Scientist: How does a nanobody grip a helix whose small and nonpolar side chains lie between charged ones, beside a loop of glycines and aromatic rings? That is the problem at this site on an Actinomycetes type II toxin of the RelE/ParE family.

The target is MHDVVYFRRPDSGVMPGRDYLKTLPTKVRATMVACLMAVAEAPPKRFAGGGYWEAMHGEMTGWFEVRVDGKDRMHHRLFCRLDYEAKGHDKPLLVVIAGMSKPFRTRFATSDYASVRELGEEYYAQNPRSIG

The starting nanobody is EVQLVESGGGLVQAGGSLRLSCAASGSGFTTIFSRWYRQAPGKQRELVASIFSDGISYYVDSVKGRFTISRDNAENTLYLQMNSLKPEDTAVYYCWDFILGDGYYEYWGQGTQVTVSS

In silico complex, binder last:
């Protein structure tokens, strides 16, 4: 069983994943929260997610995403890492790093994914981790 | 306030079937995610199956292919169809709902006994 945690940027105190969730339509946010709970208990690498939880590939290898589509014709994505090396934690962590939304039938830009990876690097740059 | 009431438990021969129901009462809520758990004597409560409101479901390996979780959103009722029952399926079965109202809430049912005899 993993603990669900949110990355907190050390310098600003901003929590990009948590703050993103607050911008979502209420049912979409509730579904994201339910998915995180389900995945953390399964555990994450064994969750056969029906499209709600997917391992990412290519430049995003080692990342996972929560995927929820809303009635607003938007793809909503939450980008996560699995952390087995966080000091001060007995359980492995399901870390919510950031989230983004896009209209159906569009793609995130390469720079959007690069920005997510940069936030991930900030998370891993210190141990104990910066968590909110 | 939401109340969950399980029914459909009982005594059944190995290889038989049972259908569990869990009726949710109350108003002003949306069920997001539902689960069945079970607890055998002397063991910890364990997950059996899960279902999202859109029907996407997940099963633990020991019941996959034998059990089917389903939900009637209009009746606010969760089901577990249990086929090819084995003595090791003997347990108290609990339903659990994750509900959106004016906040997020989780509710448990009281449990229903399932006993599978050889």
């Amino acid at each position: 069983m993993h603990d669900v945690v949110y990355f907190r940027r050390p310098d600003s105190g901003v929590m990009p994943g948590r703050d993103y969730l607050k911008t979502l339509p209420t049912k979409v946010r509730a579904t994201m929260v339910a998915c995180l709970m389900a995945v953390a208990e399964a555990p994450p690498k064994r969750f056969a997610g029906g499209g709600y939880w997917e391992a990412m590939h290519g430049e995003m290898t080692g990342w996972f995403e929560v995927r929820v589509d809303g009635k607003d014709r938007m793809h909503h994505r939450l980008f996560c890492r699995l952390d087995y090396e966080a000091k001060g934690h007995d359980k492995p962590l399901l870390v919510v790093i950031a989230g983004m939304s896009k209209p159906f039938r569009t793609r995130f830009a390469t720079s959007d994914y690069a920005s997510v990876r940069e936030l991930g690097e900030e998370y891993y740059a210190q141990n104990p981790r910066s968590i909110g | 306030e939401v109340q969950l009431v399980e029914s459909g438990g009982g005594l059944v021969q190995a290889g038989g079937s049972l259908r569990l129901s869990c009726a949710a009462s109350g108003s002003g809520f949306t069920t997001i995610f539902s689960r069945w758990y079970r607890q055998a004597p002397g063991k910890q409560r364990e997950l059996v199956a899960s279902i999202f409101s859109d029907g996407i479901s997940y099963y633990v390996d020991s019941v996959k292919g034998r059990f089917t979780i389903s939900r009637d959103n209009a009746e606010n009722t969760l089901y577990l169809q249990m086929n090819s029952l084995k003595p090791e399926d003997t347990a108290v079965y609990y339903c659990w709902d994750f509900i959106l109202g004016d906040g997020y809430y989780e509710y448990w049912g009281q449990g229903t006994q399932v006993t599978v005899s050889s």

Colleague: The structures and outcomes I describe are model predictions, plausible but unverified by measurement. Numbering runs sequentially along each chain, with no antibody scheme.

Scientist: Is binding worse or better with F33I in CDR1?

Colleague: Far worse, by prediction. Binder F33 rests on target A34 and A38, whose small side chains may leave room for a broad ring. The mutant cannot be placed reliably, so its contacts are unknown.

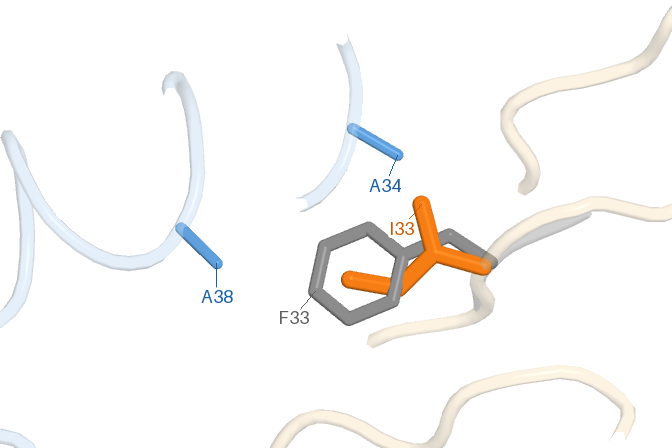
F33I near target A34 and A38, with the old side chain gray, the new one orange and target residues blue. Each close-up shows one of several predicted models, with close polar atoms joined by dashes; some don't hold up in repeat predictions, and the text doesn't count them.

Scientist: Is F33Y/R35D a stronger binder?

Colleague: No, it is predicted to be much weaker, with no dependable binding pose. Binder R35 forms a salt bridge with target E41, which aspartate would probably repel. Tyrosine also brings a hydroxyl toward a nonpolar patch, so either substitution could be responsible.

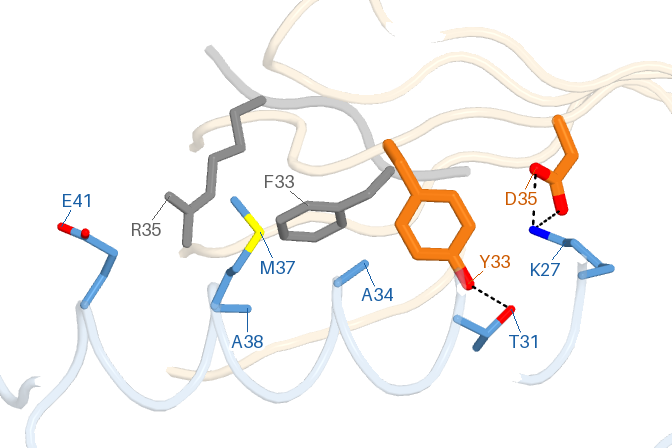
F33Y/R35D with target A34, M37, A38 and E41.

Scientist: Is F52A/Y104I worth synthesizing for tighter binding?

Colleague: No, its expected binding is far worse. In CDR2, F52 covers target A34, C35 and Y52. In CDR3, Y104 hydrogen-bonds to target R29 and touches A30 and V33. The mutant's placement is uncertain, but removing both rings plausibly costs too much packing.

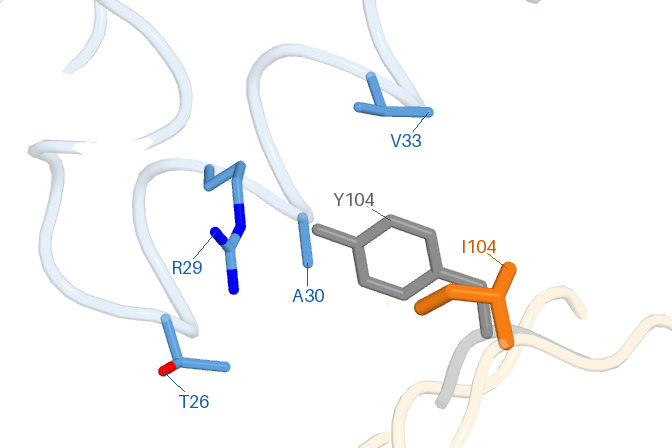
Y104I laid onto the earlier pose, beside target T26, R29, A30 and V33.

Scientist: Does I32V/L100F make binding worse or better?

Colleague: Worse, in the model. Binder I32 lies against target K27, A30 and T31, and binder L100 against target T26. Valine may reach too little or phenylalanine crowd its neighbors, though without a trustworthy pose both are guesses.

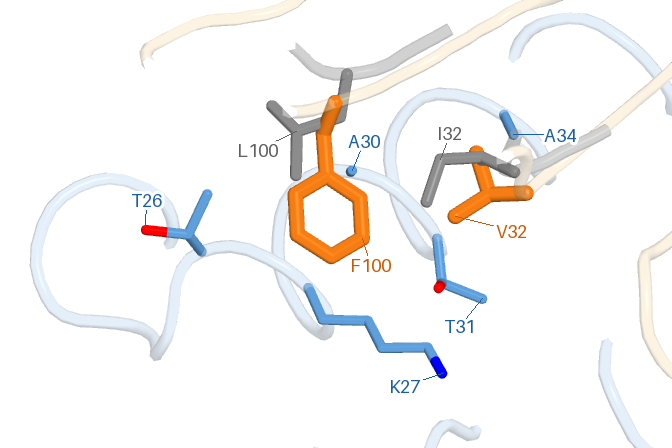
I32V/L100F with target T26, K27, A30 and T31.

Scientist: Does T30N/F33I bind more strongly?

Colleague: No, predicted binding is much weaker, and the pose is unresolved. Binder T30 only grazes target K27. Since F33I alone does similar damage, losing the ring over the target alanines could be explanation enough.

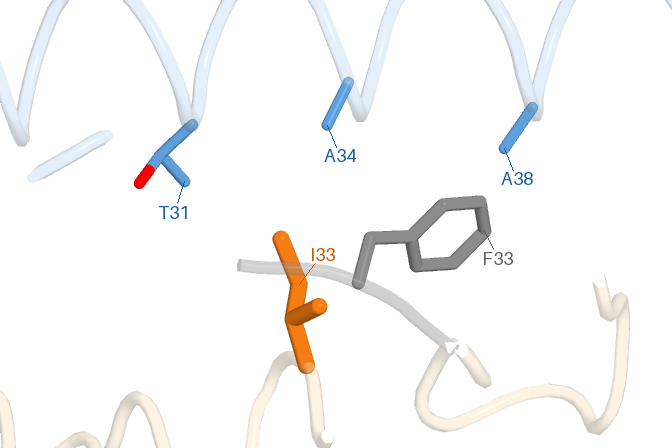
F33I with target T31, A34 and A38.

Scientist: Would F52I/D54E be worth making?

Colleague: No, it is expected to bind worse. Binder I52 touches target C35 and A38 but gives up A34 and Y52, while E54 keeps the hydrogen bond to target Y52. Despite added packing elsewhere, isoleucine's branching near the backbone or glutamate's extra length may fit poorly.

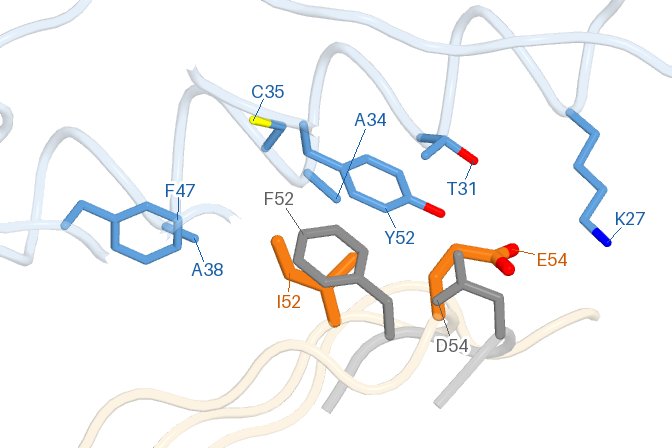
F52I/D54E with target A34, C35, A38 and Y52.

Scientist: Is binding worse or better with D54N?

Colleague: Neither; the prediction is about unchanged. Asparagine packs against and hydrogen-bonds to target Y52 as aspartate does, so the charge seems dispensable. Some packing appears elsewhere, while binder K64 approaches the similarly charged target R46. The starting design remains our reference, the best so far.

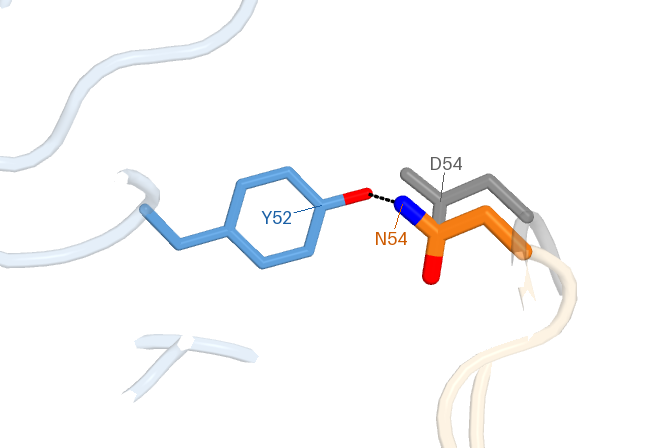
D54N beside target Y52.

Scientist: Is S53D a stronger binder?

Colleague: Yes, it is predicted to be stronger. Binder S53 hardly reaches target K27, whereas aspartate forms a salt bridge with it, the likely source of the gain. This mutant becomes the reference.

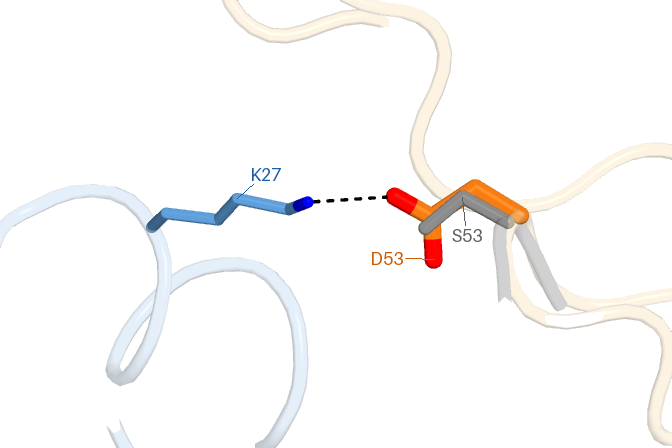
S53D beside target K27.

Scientist: Is D54N/Y104F worth synthesizing on that background?

Colleague: Yes, likely so, as computed binding improves. Binder N54 keeps its bond to target Y52. F104 still rests on target R29 and A30 but loses tyrosine's hydrogen bonds, and binder L100 loses contact with A30, so the contacts don't explain the gain. The earlier neutrality of D54N points tentatively to Y104F; perhaps the hydroxyl costs more to strip of water than it repays. Both substitutions enter the reference.

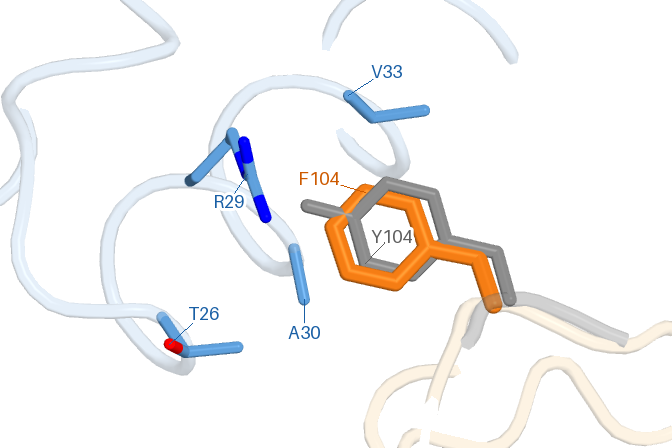
Y104F with target T26, R29, A30 and V33.

Scientist: Does Y58P weaken or strengthen binding?

Colleague: Neither, according to the model. Proline touches target F47 just as tyrosine does, suggesting that this CDR2 contact needs no aromatic ring. The reference keeps Y58.

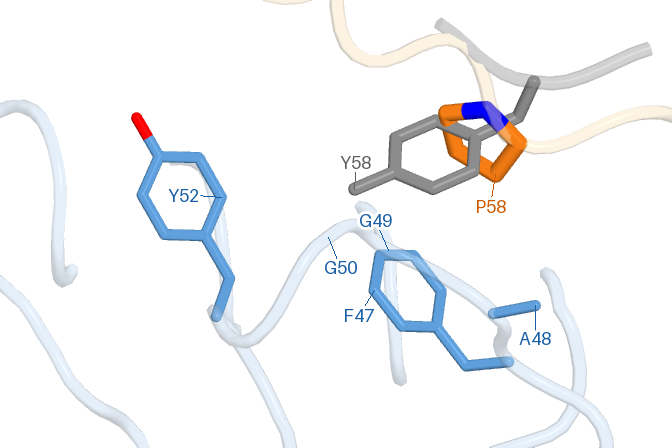
Y58P with target F47, A48, G49, G50 and Y52.

Scientist: Is Y58L/F104Y a tighter binder?

Colleague: No, it is predicted to be weaker. Binder L58 still meets target F47, and Y104 regains its hydrogen bond to target R29. That fits the idea of an unprofitable hydroxyl, although leucine may share the blame.

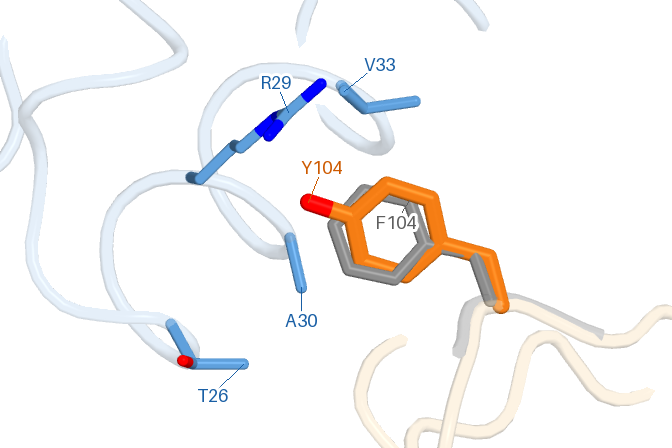
F104Y with target T26, R29, A30 and V33.

Scientist: Should I make I56N/F104Y for tighter binding?

Colleague: No, its modelled binding is worse. Binder I56 lies against target G49, G50 and Y52, and asparagine trades that packing for a hydrogen bond to the G50 backbone. Y104 again bonds to target R29 but no longer packs against it. Either change could be costly.

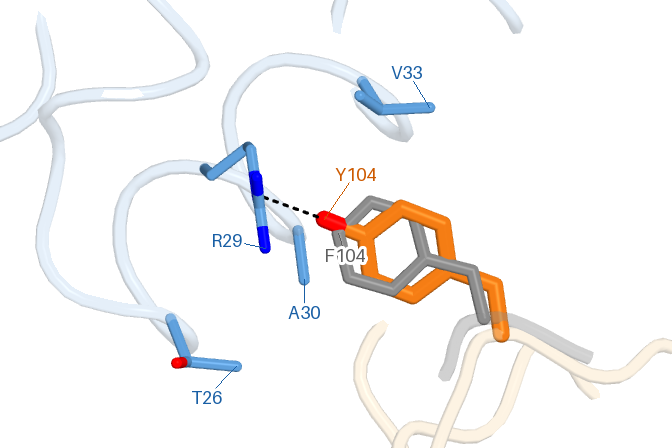
F104Y beside target T26, R29, A30 and V33.

Scientist: Is binding worse or better with F52L/I56S?

Colleague: Better, by prediction, making this the reference. Binder L52 keeps target A34 and A38, leaves C35 and Y52, and reaches F47. S56 hydrogen-bonds to the target backbone at A48, G49 and G50. Glycines leave their backbone accessible, and smaller binder side chains may let CDR2 settle against it, though I cannot credit either substitution alone.

The neighbors shift too. Binder F33 gains target M37, and binder S50 bonds to target E41. D53 takes over the bond to target Y52 from N54 and gives up its salt bridge with target K27, which binder I32 also leaves.

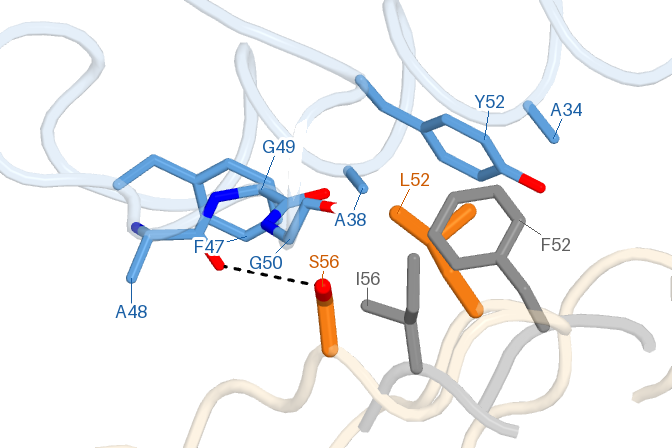
F52L/I56S with target A34, A38, F47, A48, G49, G50 and Y52.

Scientist: Is F33L/L52F a stronger binder?

Colleague: No, it is expected to be far weaker. Binder L33 keeps the target alanines but misses M37, while F52 regains target C35 and Y52. Other contacts appear, yet binder S50, N54 and S56 lose hydrogen bonds to target E41, G49 and A48, respectively. The restored ring may displace CDR2, and position 33 may miss its own.

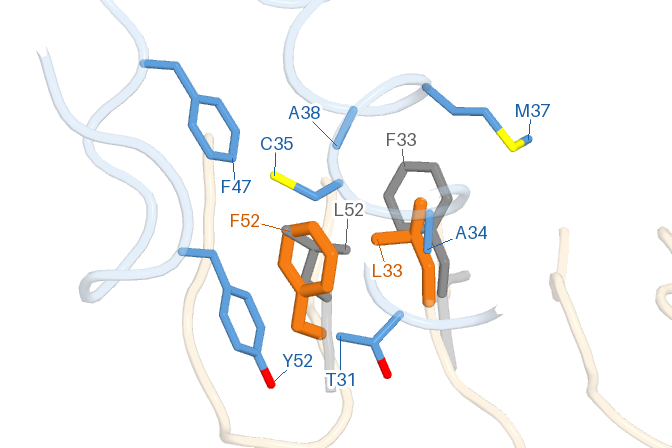
F33L/L52F with target A34, C35, M37, A38, F47 and Y52.

Scientist: Is N54V worth synthesizing?

Colleague: No, predicted binding is far worse. Binder N54 now hydrogen-bonds to the backbone of target G49 and G50 and leans on Y52. Valine's side chain cannot form those bonds and makes no lasting contact, and binder S56 loses its bond to target A48. The two polar residues appear to support each other.

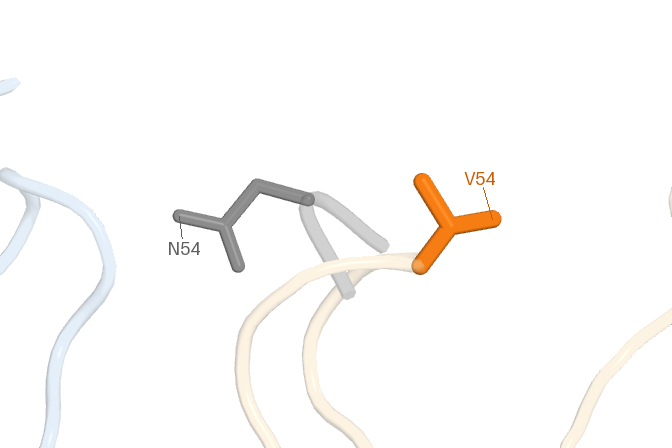
N54V with the old binder laid onto the new pose and no target residue near enough to draw.

Scientist: Which design comes out best overall?

Colleague: The one carrying F52L/S53D/D54N/I56S/Y104F. It is predicted to bind far better than the start, with a confidently modelled interface.

Its sequence is EVQLVESGGGLVQAGGSLRLSCAASGSGFTTIFSRWYRQAPGKQRELVASILDNGSSYYVDSVKGRFTISRDNAENTLYLQMNSLKPEDTAVYYCWDFILGDGFYEYWGQGTQVTVSS

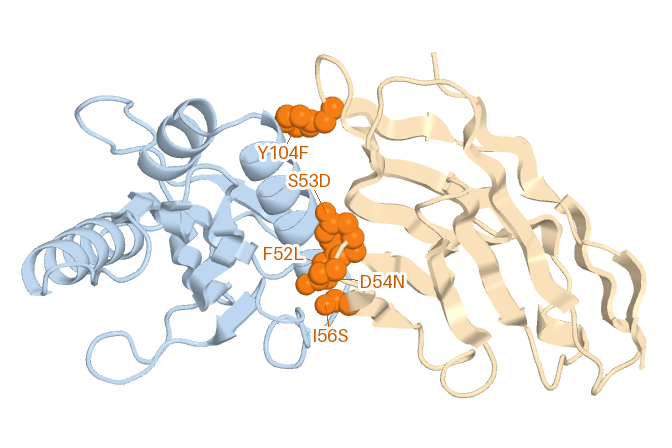
The final complex, with the target pale blue, the binder pale orange and side chains that differ from the start as orange spheres.

Scientist: What does this target want from a binder?

Colleague: The predictions favor nonpolar cover for the helix and small polar groups against the loop. Binder F33 spans target A34, M37 and A38, supported by binder W96 and F98, while F104 lies on target R29 and A30. Binder R35 supplies a positive partner for target E41. In CDR2, L52 bridges helix and loop, N54 and S56 bond to the loop backbone, and D53 bonds to target Y52.

They argue most directly against isoleucine at binder position 33 and valine at 54. Paired substitutions also suggest caution about reversing the charge at 35, stripping 52 to alanine or restoring the hydroxyl at 104. An extra hydrogen bond alone does not promise tighter predicted binding.